# Nanobody mutations at an interface with a DUF2203 protein

The target is a DUF2203 domain-containing protein from a Gammaproteobacteria bacterium.

Target sequence: MNTRSEPLNHTVIHIGAESRYFTLAEAQALLPVLRKISRESQRLLAPVQDDLSHAIPGSREHAVLQQEYARLVQAWKQKMERLGVETRSLWNVDLHTGDGCLCWRFPEHSILYWHAADEDCSNRRPLQQVIEEHDPDWVGI

Starting nanobody, numbered sequentially along the chain: QVQLVESGGGLVQPGRSLRLSCAASGYSRRFGYMAWYRQAPGKQRELVASITILGRIKYADSVKGRFTISRDNGKNTVYLQMNSLKPEDTAVYYCNVLRGSYWGQGTQVTVSS

Computed backbone of the complex, before any changes:
């Protein structure tokens, strides 16, 4: 039986390599690092993408470029995973809140969206609306 | 793949008690939100009670004081203790996790003399 009136559980939300959950404040604090890593990865990917647009599909050059592109995408994903965030596609980052995900898409300057656990960033909703509807545990006081 | 296993429904007389359980599995993380909804014949599905992983609880006005939601985080299981049952509580009760993302198949609760 719950014997307390409101805060009933002091389960700690962990941050970093082992973290699975973020508050909004923690997600916003991580954002400069997410943006820096993503800008660096974009600088490496841009010339490969340009070269791919000029290579003949099926050629050896095209295959080598595709392999390099895949390697760079994987490197970006691994850096994101080390920060405890999830990526399902390039530039789309999910920061889990326990009941869904804060959604950030590079190069956005703020975290302003959320989506349900069974959705992805293509179905993301404005964060302010979600806060009003859900009164979630992961926002502020 | 998320799976929800519900149990505890049945036919009971008014004033009696039932306890519903829903064991959730197949999610790579903890279930931060777990809830019970119900749907009576001819009515819209309504929230009965919800509980978050941090222990914040909400109840529908119609069940406050009679129903108690709880969870066992180690088993990813949510419970609904239903005391002082009334005929108006007759409905299919559904387990919900993650803010409507996943639903159980439902368990029938019938309160009849």
């Amino acid at each position: 039986m719950n014997t307390r009136s409101e805060p009933l559980n002091h389960t700690v939300i962990h941050i970093g390599a082992e973290s699975r959950y973020f508050t909004l404040a923690e997600a916003q604090a991580l954002l400069p690092v997410l943006r820096k890593i993503s800008r660096e990865s974009q600088r490496l990917l841009a010339p490969v993408q340009d070269d791919l647009s000029h290579a003949i599909p099926g050629s050896r050059e095209h295959a080598v470029l595709q392999q390099e592109y895949a390697r760079l995408v994987q490197a970006w994903k691994q850096k994101m995973e080390r920060l405890g965030v999830e990526t399902r596609s390039l530039w789309n980052v999910d920061l889990h809140t326990g009941d869904g995900c804060l959604c950030w898409r590079f190069p956005e300057h703020s975290i302003l969206y959320w989506h349900a656990a069974d959705e992805d960033c293509s179905n993301r909703r404005p964060l302010q609306q979600v806060i009003e509807e859900h009164d979630p545990d992961w926002v502020g006081i | 793949q998320v799976q929800l296993v519900e149990s505890g429904g049945g036919l009971v007389q008014p004033g009696r008690s039932l306890r519903l359980s829903c064991a959730a599995s197949g999610y790579s993380r903890r279930f931060g939100y777990m809830a019970w909804y119900r749907q009576a014949p001819g009515k819209q599905r309504e929230l009965v009670a919800s509980i978050t992983i941090l222990g914040r609880i909400k109840y529908a006005d119609s069940v406050k004081g009679r129903f108690t939601i709880s969870r066992d985080n180690g088993k990813n299981t949510v419970y609904l203790q239903m005391n002082s049952l009334k005929p108006e509580d007759t409905a299919v009760y559904y387990c919900n996790v993650l803010r409507g993302s996943y639903w159980g198949q439902g368990t029938q609760v019938t309160v009849s003399s």

All structures and changes in binding described here come from computation, not experiment.

## Contacts of CDR1 and CDR2

The first mutant changes Y to L at position 27 of the binder, and the predicted outcome is a loss against the starting design, which serves as the current lead. Y27, in CDR1, only grazes target H96 and A117, yet the leucine mutant cannot be placed reliably on the target. Such light contact does little to explain the loss, and tyrosine stays.

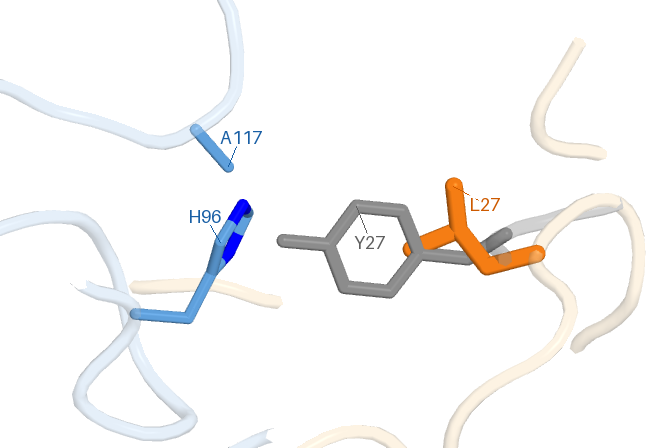
Y to L at binder position 27 near target H96 and A117, overlaid on the earlier pose, with the old side chain gray, the new one orange and target residues blue. In every panel, a dashed line is a polar contact in that particular model; the discussion ignores those that don't recur across predictions.

With R to D at position 56, the modelled association with the target deteriorates sharply. This CDR2 arginine lies against target D137, and no dependable pose emerges without it. Aspartate reverses the charge beside an acidic loop that also holds target D135, so repulsion is a likely cause.

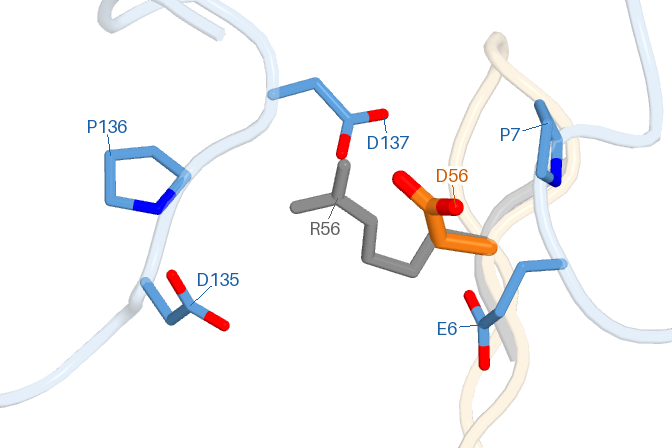
R to D at binder position 56, overlaid on the earlier pose, with target D135, P136 and D137.

Changing L to D at position 54 weakens the predicted interaction. Binder L54, also in CDR2, rests against the same target D137. The mutant's placement is uncertain, but it plausibly suffers from setting one carboxylate beside another. The current lead keeps leucine.

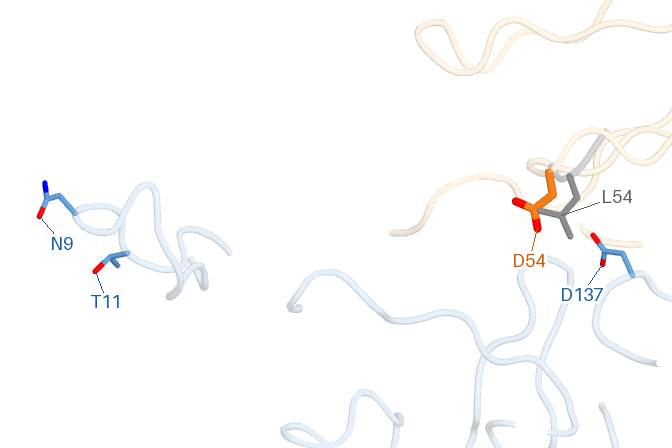
L to D at binder position 54, with target N9, T11 and D137.

Relative to the current lead, R to L at position 29 is expected to make a far poorer binder. R29, in CDR1, hydrogen bonds to target H96 and the backbone of target R20, and lies against target Y21 and H96. Leucine gives no settled pose and cannot form side-chain hydrogen bonds. Their loss apparently outweighs any relief from removing a positive charge near target R20.

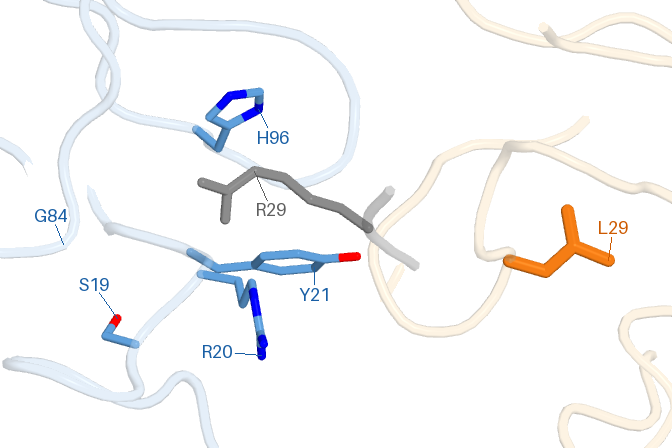
R to L at binder position 29, overlaid on the earlier pose, with target R20, Y21 and H96.

## CDR3 and the target's aspartates

In the mutant with R to K at position 99, the computed hold on the target is much weaker. Binder R99, in CDR3, forms a salt bridge with target D99 and leans against target W114 and H134. Lysine preserves the charge but yields no trustworthy pose. This suggests that charge alone is insufficient, and that the flat, branched guanidinium group suits the site better than a single amine.

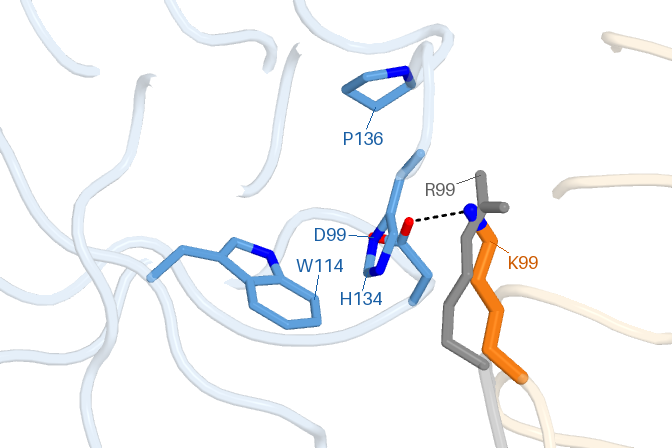
R to K at binder position 99, with target D99, W114 and H134.

The predicted outcome for T to I at position 52 together with S to F at position 101 is a large loss. Binder T52, in CDR2, hydrogen bonds to target D137, and S101, in CDR3, does the same with target D118. The double mutant has no well-defined position on the target. Each mutation replaces a hydroxyl partner for a carboxylate with a larger nonpolar group, so either or both could be responsible.

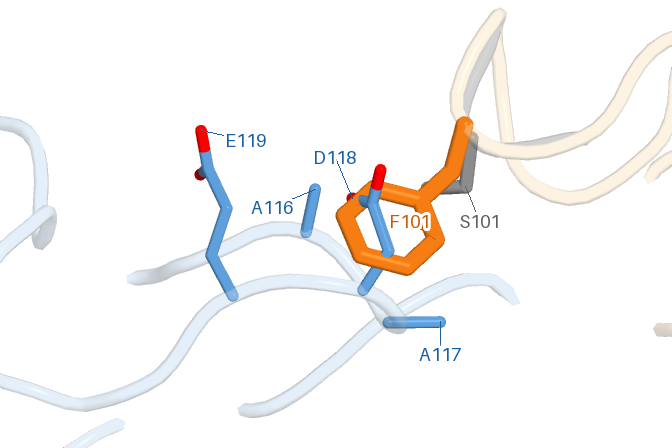
S to F at binder position 101, overlaid on the earlier pose, with target A117, D118 and E119.

## The backbone contact with target G98

With G to Y at position 32, the modelled association deteriorates severely. Binder G32, in CDR1, shares a backbone-to-backbone hydrogen bond with target G98, and the tyrosine mutant cannot be docked with any certainty. Where main chains approach so closely, there may be no room for a ring.

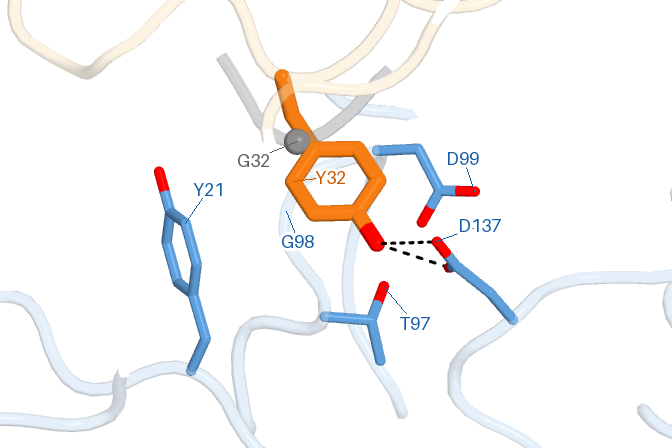
G to Y at binder position 32, with target T97, G98 and D99.

Changing G to L at position 32 greatly weakens the predicted interaction. Again, no reliable pose is found to replace the one in which glycine meets target G98. Aromaticity therefore seems not to be the issue: the site may exclude bulk generally, or require a backbone conformation that glycine adopts most easily.

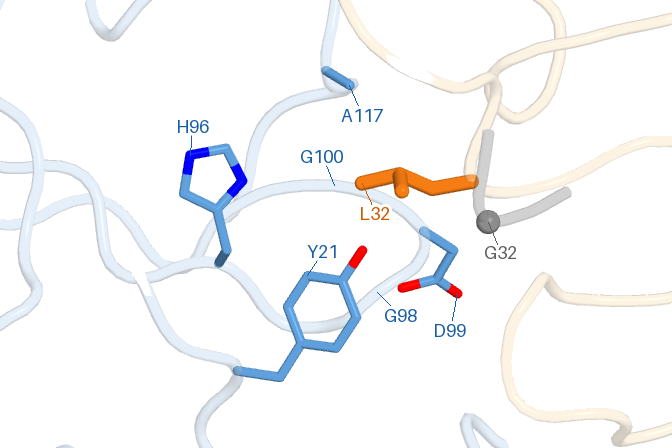
G to L at binder position 32, with target H96, G98 and D99.

Combining G to A at position 32 with L to Y at position 98 is expected to make a far poorer binder than the current lead. Besides the bond from binder G32 to target G98, this mutant puts at risk the fit of CDR3 residue L98 against target D99 and A117. Its pose is unresolved. Both mutations add volume, but their effects cannot be separated, so alanine alone remains untested.

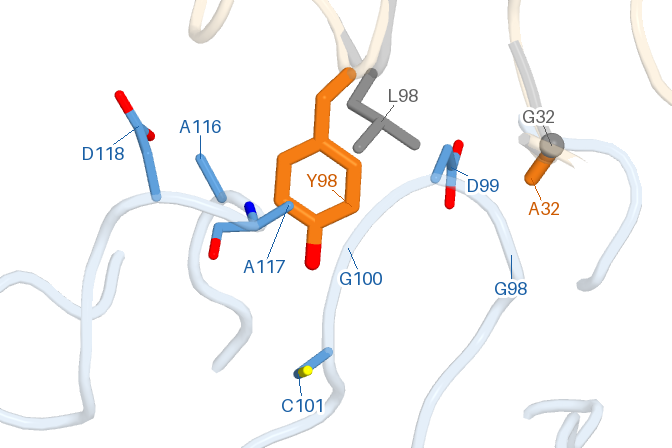
L to Y at binder position 98 and G to A at position 32, overlaid on the earlier pose, with target G98, D99 and A117.

## Around target D137, D99 and Y21

In the mutant with L to R at position 54 and R to H at position 99, the computed hold on the target is stronger. Where leucine simply rested against target D137, binder R54 adds a salt bridge and a backbone hydrogen bond to that residue, and reaches target I141. Binder H99 trades the salt bridge with target D99 for a hydrogen bond, keeping contact with target H134 but not W114. Elsewhere, binder R30 stops leaning on target Y21.

The new charge pair is an attractive explanation, although this mutant alone cannot apportion the credit. Both mutations enter the current lead.

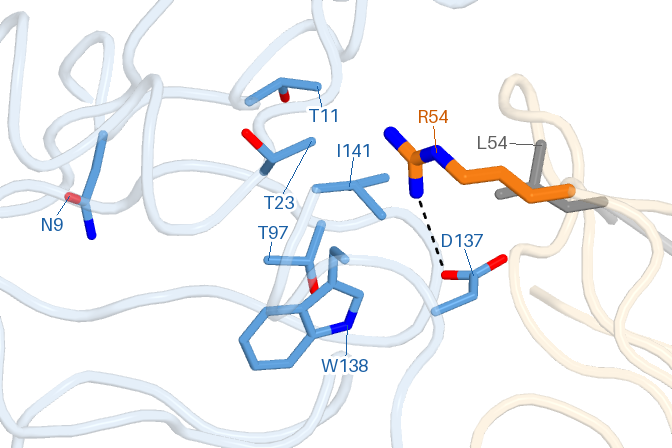
L to R at binder position 54, with target D137, W138 and I141.

For R to G at position 54 with L to G at position 98, the predicted outcome is a heavy loss. The binder gives up both the arginine that engages target D137 and I141 and the leucine that adjoins target D99, and no credible pose remains. Missing side chains and looser loops could both contribute, in unknown shares between the positions.

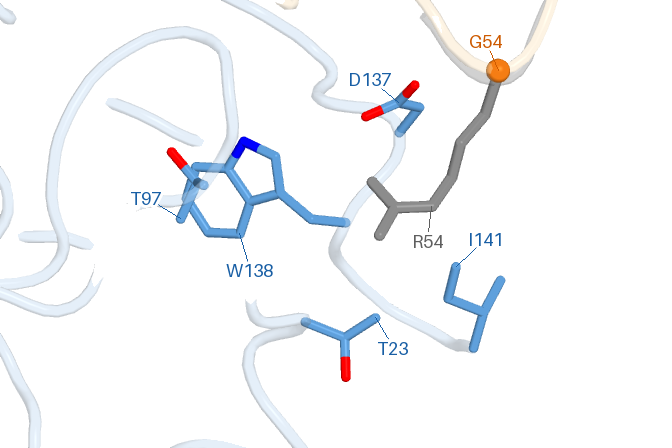
R to G at binder position 54, overlaid on the earlier pose, with target D137, W138 and I141.

With R to F at position 30, the modelled association holds about steady. In the current lead, this CDR1 residue hydrogen bonds to target Y21 through its backbone. Phenylalanine keeps that bond and adds contact with target I15 as the pose shifts. The arginine side chain thus appears dispensable, but the ring brings no net benefit and is not adopted.

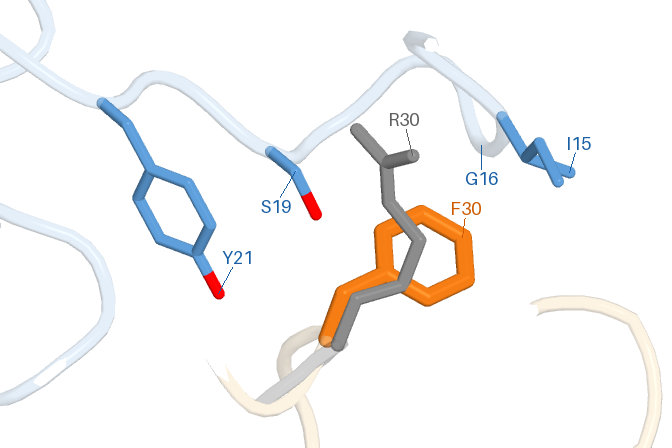
R to F at binder position 30, with the old binder overlaid on the new pose, near target I15 and Y21.

Changing H to R at position 99 strengthens the predicted interaction. The hydrogen bond from binder H99 to target D99 gives way to a salt bridge, and the arginine also hydrogen bonds to the backbone of target H134. Its length and positive charge probably help it serve both partners.

This mutant becomes the current lead. It differs from the starting design only by L to R at position 54, so that mutation can now be credited with a predicted gain of its own.

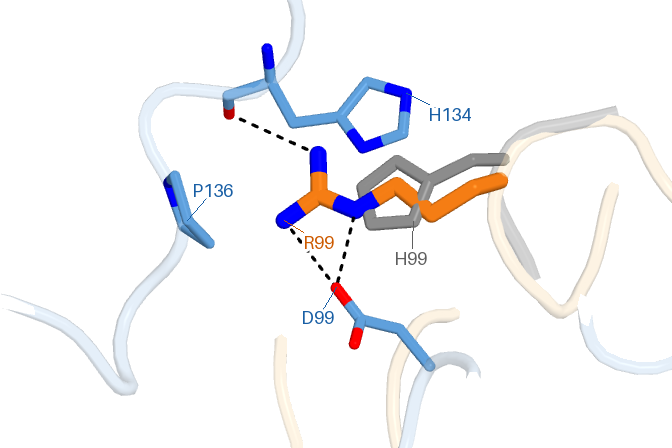
H to R at binder position 99, with the old binder overlaid on the new pose, near target D99, H134 and P136.

Relative to the current lead, G to F at position 32 is expected to make a much poorer binder. As with tyrosine and leucine, no convincing pose results. The backbone contact between binder G32 and target G98 seems to need glycine even with CDR2 improved.

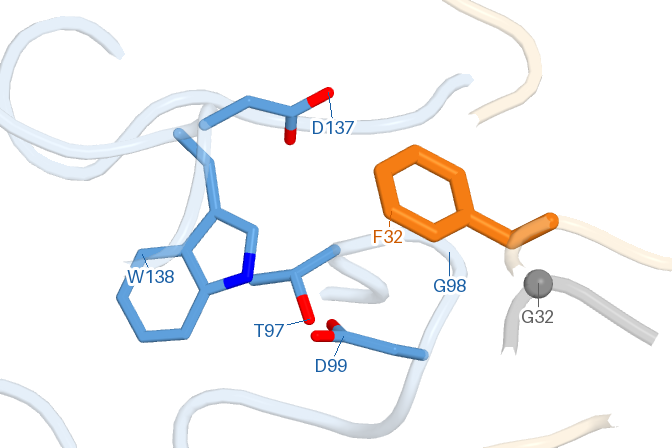
G to F at binder position 32, with target T97, G98 and D99.

## The binding loops and their margins

In the mutant with G to Y at position 55 and L to V at position 98, the computed hold is far weaker. Binder position 55, in CDR2, makes no lasting target contact as either residue. The shorter V98 still meets target D99 but no longer reaches A117. The pose shifts: binder Y33 meets target D99, binder K58 bonds to the backbone of target H134, and binder R99 exchanges its bond to that backbone for one to the H134 side chain.

The new contacts do not compensate. Poorer filling at position 98 or strain from replacing the CDR2 glycine could be responsible, and neither mutation is kept.

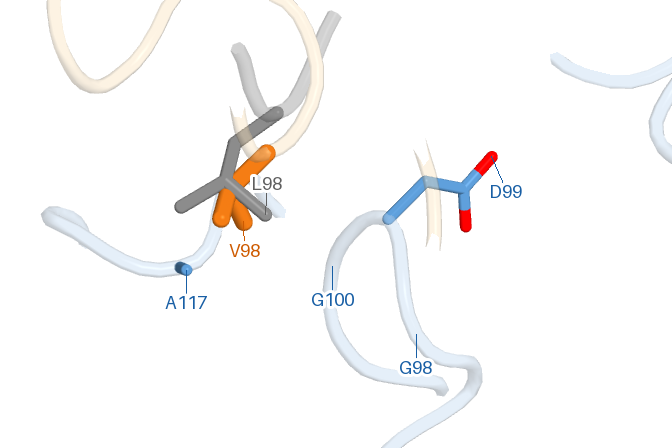
L to V at binder position 98, with target G98, D99 and A117.

The predicted outcome for Y to N at position 59 with Y to G at position 102 is a loss. Binder position 59, in CDR2, has no persistent target contact before or after, whereas G102, in CDR3, forfeits the tyrosine's contact with target D118. Binder K58 gains hydrogen bonds to the backbone of target H134 and D135. However, binder R54 loses its backbone bond to target D137, and binder L98 and S101 no longer sit snugly against target D99 and D118, respectively. Y102 may brace CDR3, although an indirect effect from position 59 cannot be excluded.

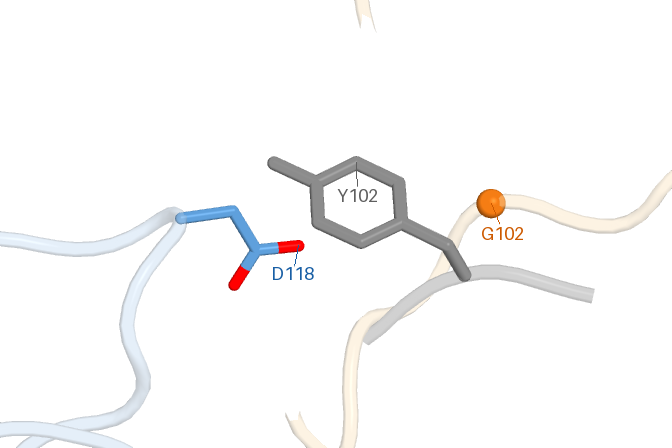
Y to G at binder position 102, with target D118.

With R to G at position 30, the modelled association improves. Binder R30 had a backbone hydrogen bond to target Y21, while G30 only brushes target Y21 and G98. The neighboring binder R29 now makes a backbone bond to Y21 instead, though it no longer lies against that residue. Since phenylalanine was neutral here, the gain may come from glycine's flexibility letting CDR1 settle differently, rather than from removing the charge. The mutation joins the current lead.

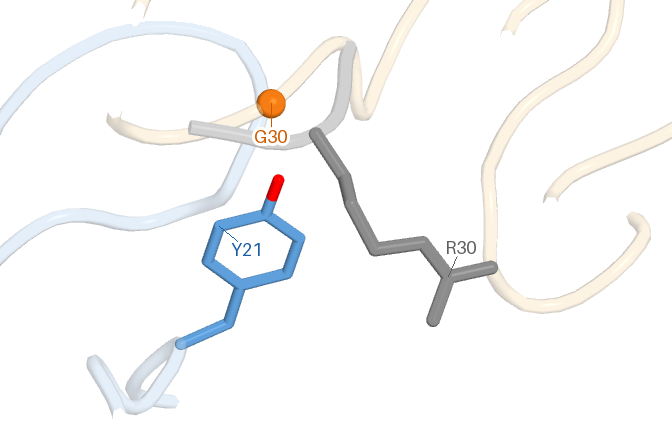
R to G at binder position 30, with target Y21.

Changing R to H at position 99 weakens the predicted interaction. Binder H99 hydrogen bonds to target D99 and still touches H134, but the salt bridge, the bond to the H134 backbone and the contact with target W114 all disappear. Binder Y102 also loses contact with target D118. The shorter, largely neutral histidine again seems an incomplete substitute, and arginine stays.

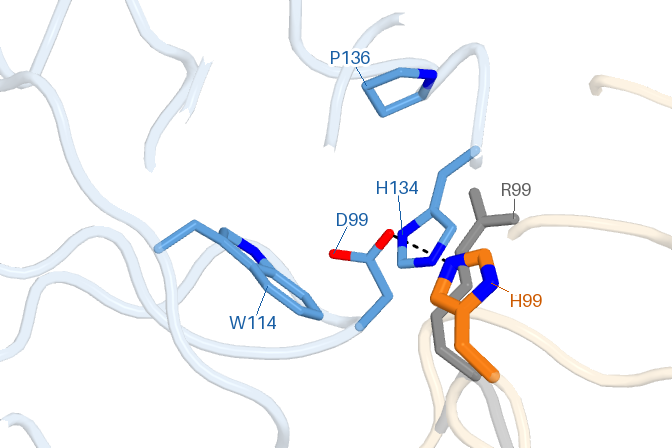
R to H at binder position 99, with target D99, W114 and H134.

## The interface as a whole

The best design carries R to G at position 30 and L to R at position 54. It is predicted to bind far better than the starting nanobody, and its interface is modelled with confidence.

Final sequence: QVQLVESGGGLVQPGRSLRLSCAASGYSRGFGYMAWYRQAPGKQRELVASITIRGRIKYADSVKGRFTISRDNGKNTVYLQMNSLKPEDTAVYYCNVLRGSYWGQGTQVTVSS

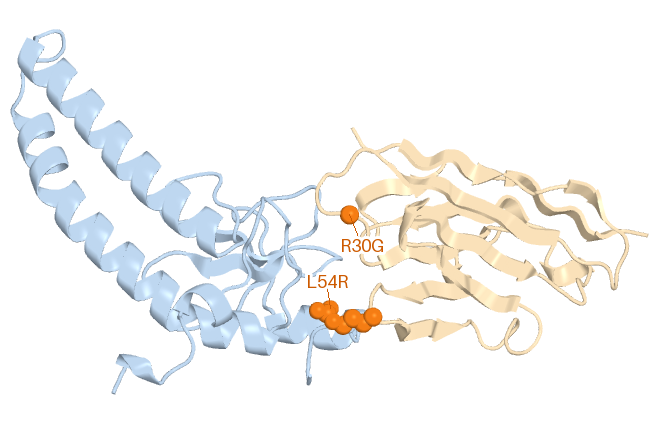
The final complex, with the target pale blue, the binder pale orange and the side chains that differ from the start as orange spheres.

The predictions favor a positively charged CDR2 facing the target's acidic loop. In the final model, binder R54 forms a salt bridge with target D137 and touches I141, binder R56 and K58 pair with target D135, and binder T52 hydrogen bonds to target D137. Aspartate at binder position 54 or 56 is to be avoided.

In CDR3, they favor arginine over histidine or lysine at position 99, where it spans target D99, W114 and H134. Binder L98 adjoins target D99 and A117, while S101 and Y102 meet target D118. These three are worth preserving, although they were only mutated alongside other positions.

In CDR1, they favor tyrosine at position 27 near target A117, and arginine at position 29, which in the final model hydrogen bonds to target S19, Y21 and H96 and forms a salt bridge with target E86. Leucine is a poor substitute at either position. Glycine is preferred at position 30, and bulky side chains are especially to be avoided at position 32, where glycine's backbone meets target G98.